The target is a P-II family nitrogen regulator from Pseudonocardia, or possibly one domain of it.

Target sequence: MKLVSAVIAPERFAAVREALRTFADLGLTVTEVFERDRSGRHEEVYRGRHVQVDVSPGVRMEIVAPDGDAADLVHIIARVAAGQPGDGRVWVCPVEAMVRVRTGERGVDAL

Starting nanobody, numbered sequentially along the chain: QVQLVESGGGLVQPGRSLRLSCAASGYTLSDYPTAWYRQAPGKQRELVASIRTSGRTYYADSVKGRFTISRDNGKNTVYLQMNSLKPEDTAVYYCNVNGNDYWGQGTQVTVSS

Every structure here is computed, and the effect of each replacement is judged from a model's predictions rather than measured.

## Arginines in CDR2

What do R52M, S54F, R56L and N100W do to the nanobody? Both arginines form salt bridges with the target's D69, and R52 also hydrogen-bonds to its F23 backbone. S54 and N100 only graze the target, at G68 and R79.

The modelled interaction gets much weaker, with no reliable placement of the binder. Methionine and leucine cannot pair with an acid, so losing the salt bridges is a plausible cause.

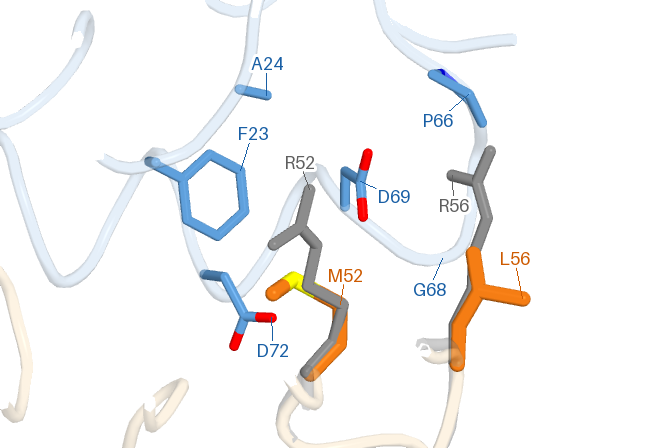
R52M and R56L laid onto the earlier pose near target F23, P66 and D69, with old side chains gray, new ones orange and target residues blue. Only one of the repeated predictions is pictured each time, with dashes for its possible hydrogen bonds; the text goes by what most predictions agree on, which may be fewer bonds.

## Glycine and aspartate

How about Y32G with R52D? In CDR1, Y32 rests against the target's H75, while R52 lies on F23 and pairs with D69.

The pair is predicted to be strongly deleterious, and the model finds no convincing complex. Glycine removes the ring, and aspartate probably puts a negative charge beside D69. Either could be costly.

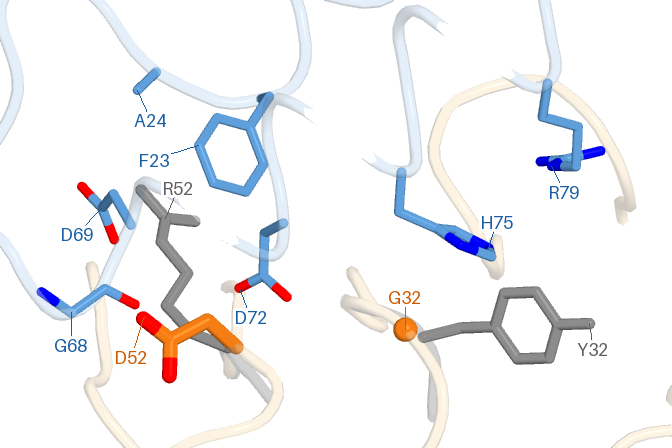
R52D and Y32G laid onto the earlier pose, with target F23, D69 and H75.

## Larger side chains at 53 and 100

What happens with T53N and N100W? T53 hydrogen-bonds to the target's D72 through both backbone and side chain. N100, in CDR3, brushes the target's R79.

By the model, this candidate is less likely to bind, and its position is uncertain. Asparagine may not reproduce the geometry of threonine's hydroxyl, though the bulky tryptophan could also be responsible.

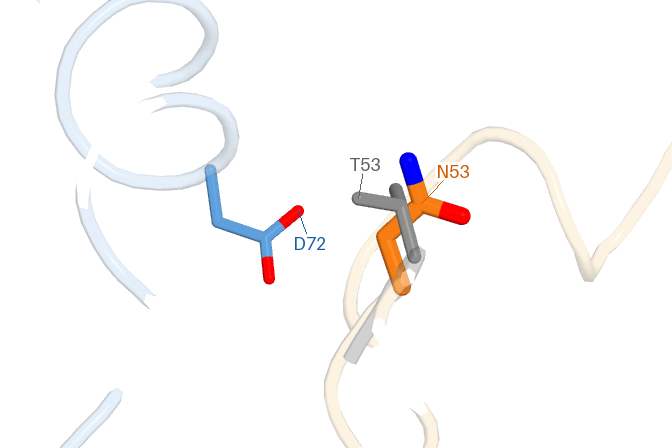
T53N beside the target's D72.

## Threonine and lysine

Do S54T and G99K change the picture? S54 lightly touches the target's G68, and G99 skims its A19, R79 and V80.

The modelled interaction weakens, leaving no dependable pose. A long, positive lysine may be both crowded and repelled near R79. The starting design remains the best design so far.

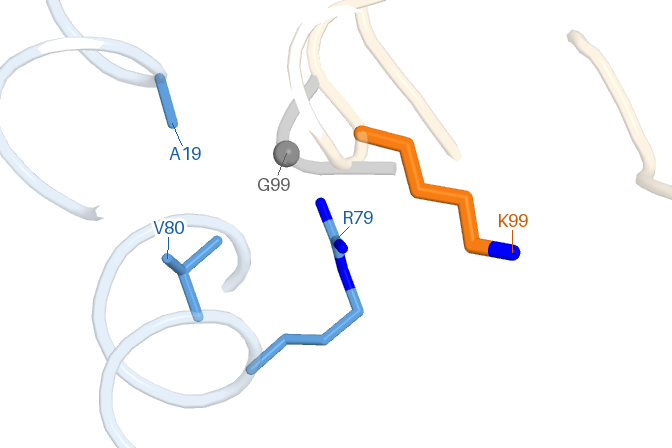
G99K with target A19, R79 and V80.

## Smaller side chains in CDR2

What follows from T53S and Y58N? T53 both hydrogen-bonds to the target's D72 and presses against it, whereas Y58 has no consistent contact.

The modelled interaction gets stronger, and both replacements are carried forward. S53 keeps the hydrogen bonds to D72, and N58 just reaches the target's T22. The binder shifts, gaining hydrogen bonds from its D31 backbone to H75 and from its Y37 to R21, while losing those from its R52 to F23 and its N98 to T22. Smaller side chains may let it settle differently, but neither replacement can be credited alone.

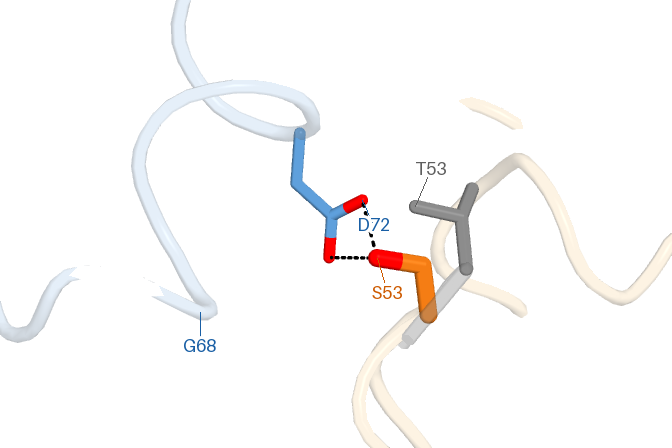
T53S with target G68 and D72.

## Hydrophobic residues in CDR1 and CDR3

How does the new best design so far take D31S, P33L, N98F and N100I? D31's backbone bonds to the target's H75, and P33 sits against F23, D72 and I76. N98 contacts the target's H75 and hydrogen-bonds to the I76 backbone, while N100 touches A19.

Binding becomes far less likely by the model, which cannot place this candidate with confidence. Phenylalanine cannot make asparagine's side-chain hydrogen bond, one possible explanation.

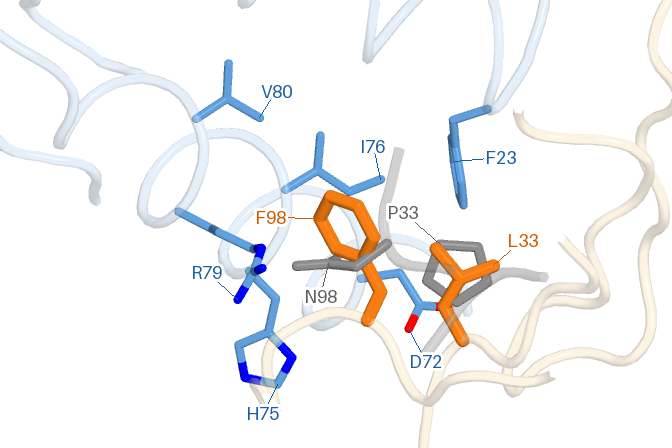
N98F and P33L with target F23, D72, H75 and I76.

## Moving charges

What about D31K, P33L, N100D and D101N? As before, D31 bonds to the target's H75, P33 meets F23, D72 and I76, and N100 touches A19. D101 forms a salt bridge with the target's R79.

The combination is predicted to be beneficial and becomes the best design so far. D100 takes over the salt bridge with R79 as N101 loses contact. L33 lies against the target's T22, F23 and I76, and K31 only brushes D72 and H75. The binder's Y37 and Y102 lose hydrogen bonds to R21 and R79. Leucine on a largely hydrophobic patch and a relocated acid could both help, and P33L alone seems unlikely to explain the previous candidate's drop.

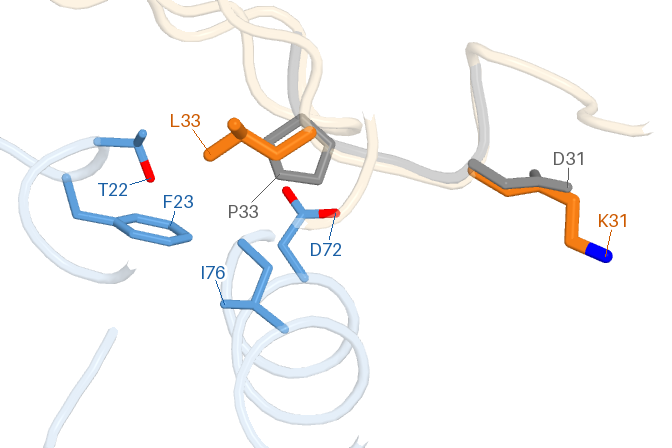
P33L and D31K with target T22, F23, D72 and I76.

## Rings and an arginine

Where do K31Y, S50F, S53R and R56H lead? K31 grazes the target's D72 and H75, S50 hydrogen-bonds to the T22 backbone, and S53 bonds to D72. R56 pairs with the target's D69.

The modelled interaction is much weaker, and no clear pose emerges. Large side chains probably fit poorly where the serines approach the target closely, and a mostly neutral histidine is a doubtful substitute in a salt bridge.

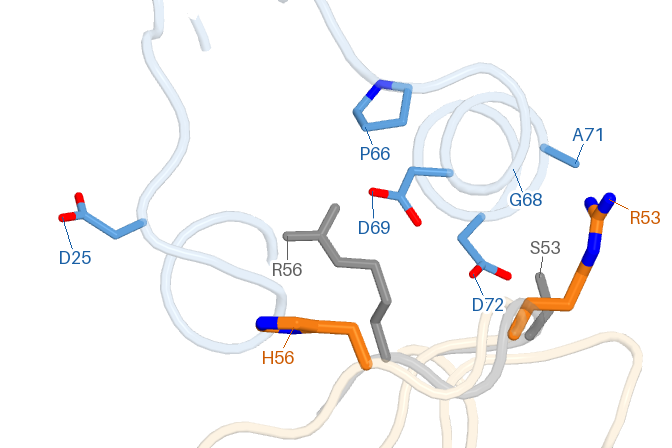
S53R and R56H with target P66, G68, D69 and D72.

## Positions 98 and 100

What is the effect of N98G and D100R? N98 lies against the target's H75 and bonds to the I76 backbone, while D100 pairs with R79.

The model rates this candidate much less likely to bind. G98 hardly reaches I76, and R100 brings a positive charge close to R79. A lost hydrogen bond and a switch from attraction to repulsion likely outweigh a new bond from the binder's L33 backbone to D72.

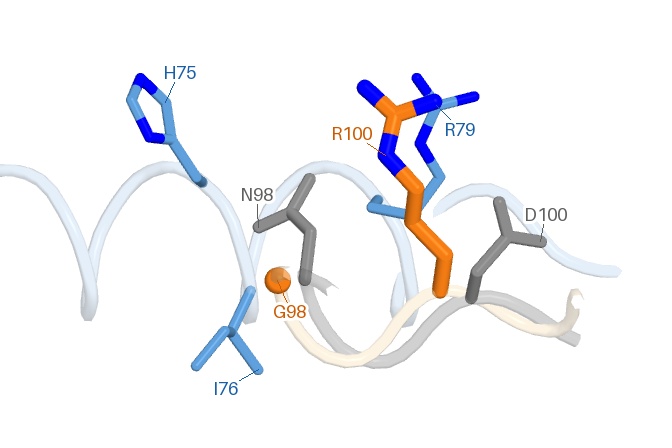
N98G and D100R with target H75, I76 and R79.

## Phenylalanine and glycine

How do L33F and S53G fare? L33 covers the target's T22, F23 and I76, and S53 holds D72 through its backbone and hydroxyl.

They are predicted to be deleterious. F33 keeps F23 and gains a backbone bond to D72, but leaves T22 and I76. G53 retains only its backbone bond. The binder shifts, with its N98 moving from the target's H75 and I76 to A19. The larger ring or the missing hydroxyl may be behind this.

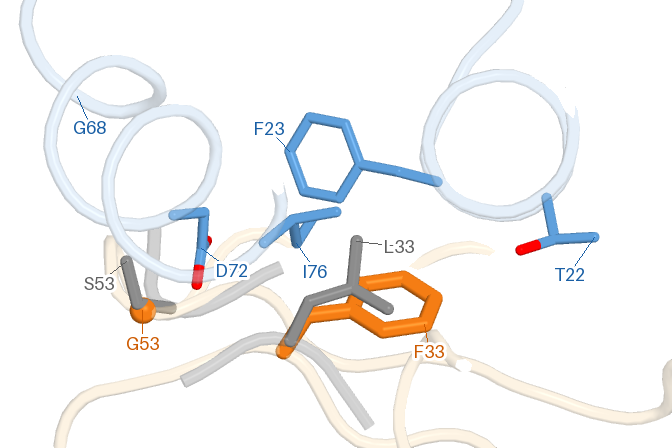
L33F and S53G with target T22, F23, D72 and I76.

## Polar replacements at 32 and 50

What comes of Y32S and S50N? Y32 leans on the target's H75, and S50 bonds to the backbone of its T22.

Predicted binding falls sharply, with no trustworthy complex. Serine is probably too small to stand in for the ring, and asparagine may be too long for the hydrogen bond at 50.

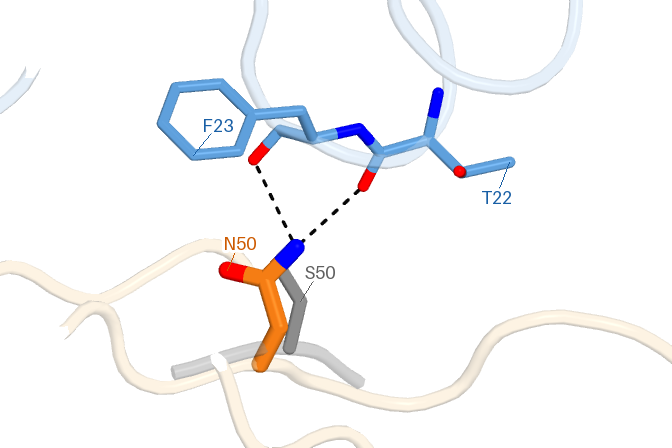
S50N beside target T22 and F23.

## Reshaping CDR1

How does the model treat Y27L, Y32F, L33T and G99A? Y27 has no regular contact, Y32 meets the target's H75, and L33 spans T22, F23 and I76. G99 skims the target's I76, R79 and V80.

The modelled interaction weakens greatly, and the pose is unresolved. Threonine offers less hydrophobic surface than leucine, and even alanine might crowd position 99, but the effects cannot be separated.

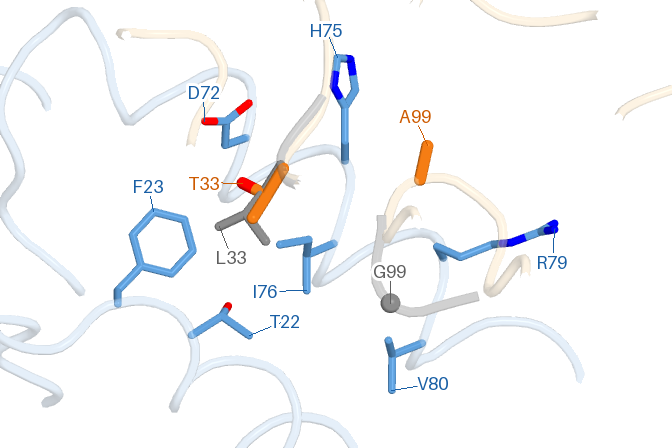
L33T and G99A laid onto the earlier pose, with target T22, F23, I76, R79 and V80.

## Lysine at 52 and CDR1 changes

What do Y27F, L33G, A35L and R52K bring? Y27 makes no steady contact, L33 lies on the target's T22, F23 and I76, and A35 brushes T22. R52 rests on the target's F23 and forms salt bridges with D25 and D69.

This set is predicted to be highly deleterious, and the binder has no settled position. Lysine keeps the charge but lacks arginine's flat, forked tip. Stripping the side chain from 33 or adding bulk at 35 could matter just as much.

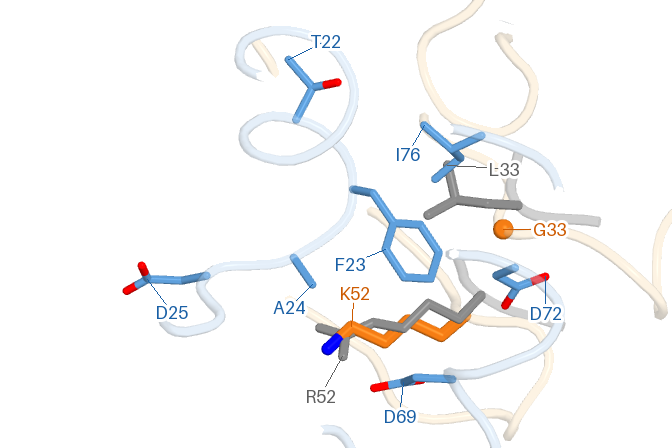
R52K and L33G with target T22, F23, D25, D69 and I76.

## Asparagine and isoleucine

Does anything change with T28N and L33I? T28 has no lasting contact, while L33 touches the target's T22, F23 and I76.

By the model, this candidate is more likely to bind, making it the best design so far. I33 keeps T22 and F23 but gives up I76, and N28 stays clear of the target. The binder's N98 gains a hydrogen bond to the target's H75 backbone. Isoleucine's different branching may let the loops sit better, although an indirect effect of N28 is possible.

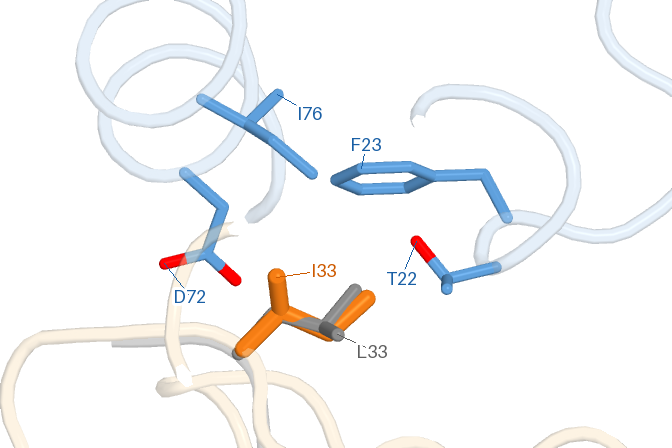
L33I with target T22, F23, D72 and I76.

## Size changes in CDR1

What about L29F with I33A? L29 does not consistently touch the target, and I33 sits against its T22 and F23.

The modelled interaction gets far weaker, without a credible pose. Alanine likely leaves the patch underfilled, while phenylalanine at 29 might distort the loop.

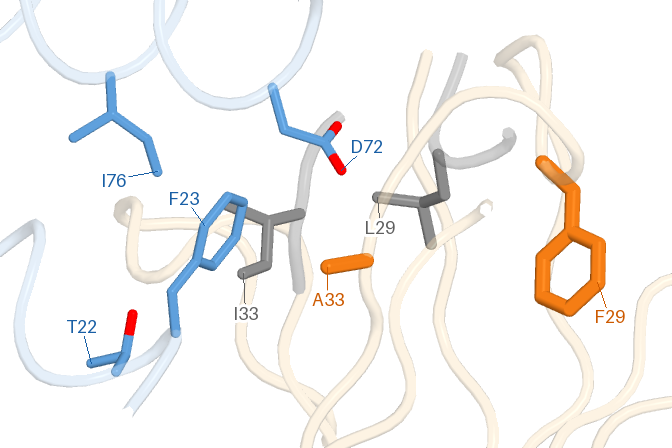
I33A and L29F with target T22, F23, D72 and I76.

## Across the CDRs

How do K31T, S50V, S54G and N98D play out? K31's backbone now bonds to the target's H75, S50 bonds to the T22 backbone, and S54 grazes G68, D69 and D72. N98 bonds to the backbone of the target's H75 and I76.

They are predicted to be very deleterious. T31 and V50 lose their hydrogen bonds, and G54 only brushes G68. D98 hydrogen-bonds to H75 and forms a salt bridge with R79, but aspartate normally cannot donate to backbone carbonyls as asparagine does. The new salt bridge apparently does not cover these losses.

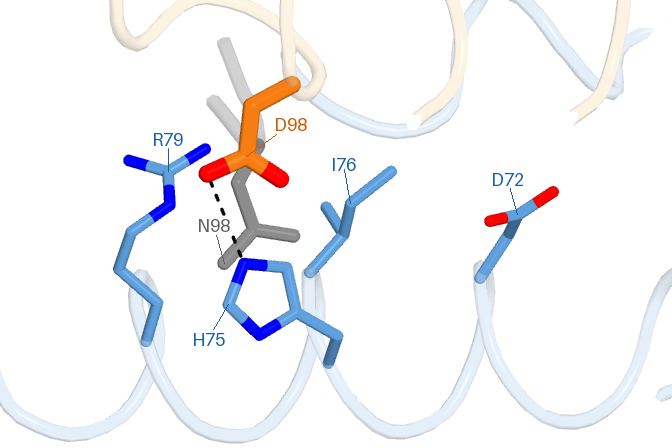
N98D with target D72, H75, I76 and R79.

## Valine and leucine

What happens with T34V and N98L? T34 has no stable contact, whereas N98 lies against the target's H75 and bonds to the backbone there and at I76.

Binding is much less likely, according to the model. V34 remains out of contact, and L98 touches I76 without hydrogen bonding. The binder's K31 loses H75, and its I33 and L47 leave T22. Leucine is close to asparagine in size, suggesting that the amide matters, though T34V may contribute indirectly.

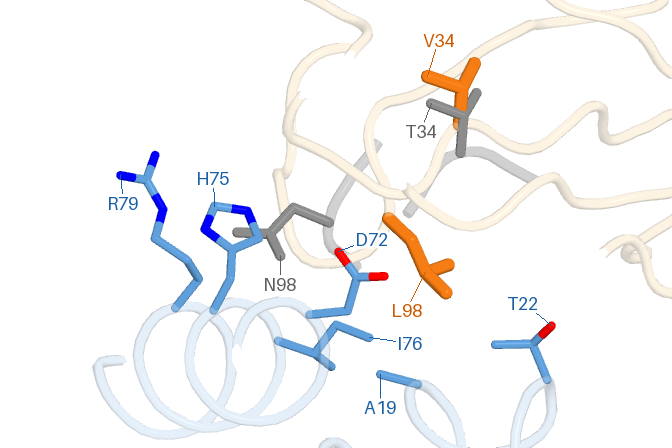
N98L and T34V with target T22, H75, I76 and R79.

## Revisiting 33 and 53

What results from Y32F, I33P, S53T and N58L, which include two starting residues? Y32 contacts the target's H75, I33 meets T22 and F23, S53 bonds to D72, and N58 touches A24.

The modelled interaction is far weaker. P33 trades T22 for D72, T53 keeps the bonds to D72, and L58 contacts the target's D25. Binder residues K31, F32 and N98 all lose their hold on H75, which may explain the decline.

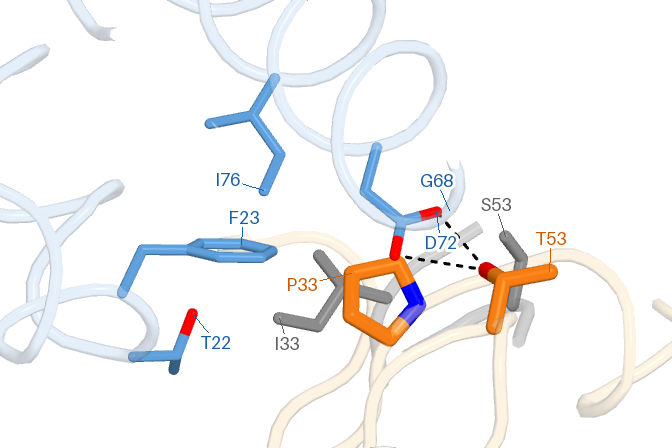
I33P and S53T with target T22, F23, G68 and D72.

## What this target wants

The best design overall carries T28N, D31K, P33I, T53S, Y58N, N100D and D101N. Its interface is confidently modelled, and it is predicted to be far more likely to bind than the start.

Final sequence: QVQLVESGGGLVQPGRSLRLSCAASGYNLSKYITAWYRQAPGKQRELVASIRSSGRTNYADSVKGRFTISRDNGKNTVYLQMNSLKPEDTAVYYCNVNGDNYWGQGTQVTVSS

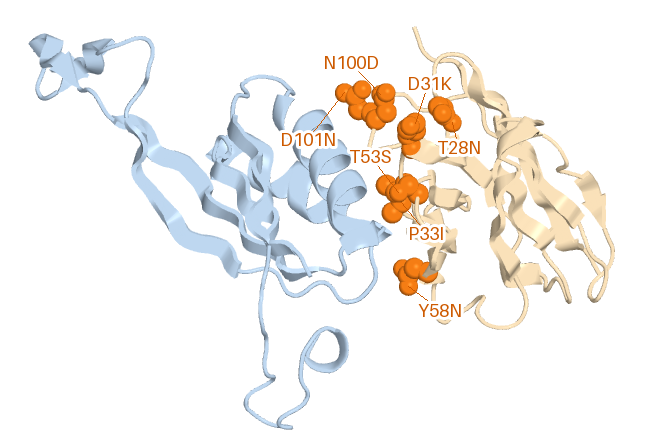
The final complex, with the target pale blue, the binder pale orange and side chains that differ from the start as orange spheres.

Because replacements always came in groups, these preferences are inferences. Against the target's T22 and F23, the predictions favor a medium-sized hydrophobic residue at binder position 33, isoleucine or leucine, supported by framework L47. They favor small hydroxyl side chains at 50 and 53, with serines bonding to the T22 backbone and D72.

Along the target's H75 and I76, they favor tyrosine at 32 and asparagine at 98, joined by a backbone hydrogen bond from 31. They also favor complementary charges: arginine at 52 facing the target's D69, and aspartate at 100 facing its R79.

The predictions argue against like charges beside those target residues, bulk at binder positions 50, 53 or 99, and a tiny side chain at 32 or 33. They also discourage replacing N98, since every candidate that did so was predicted to bind much more weakly.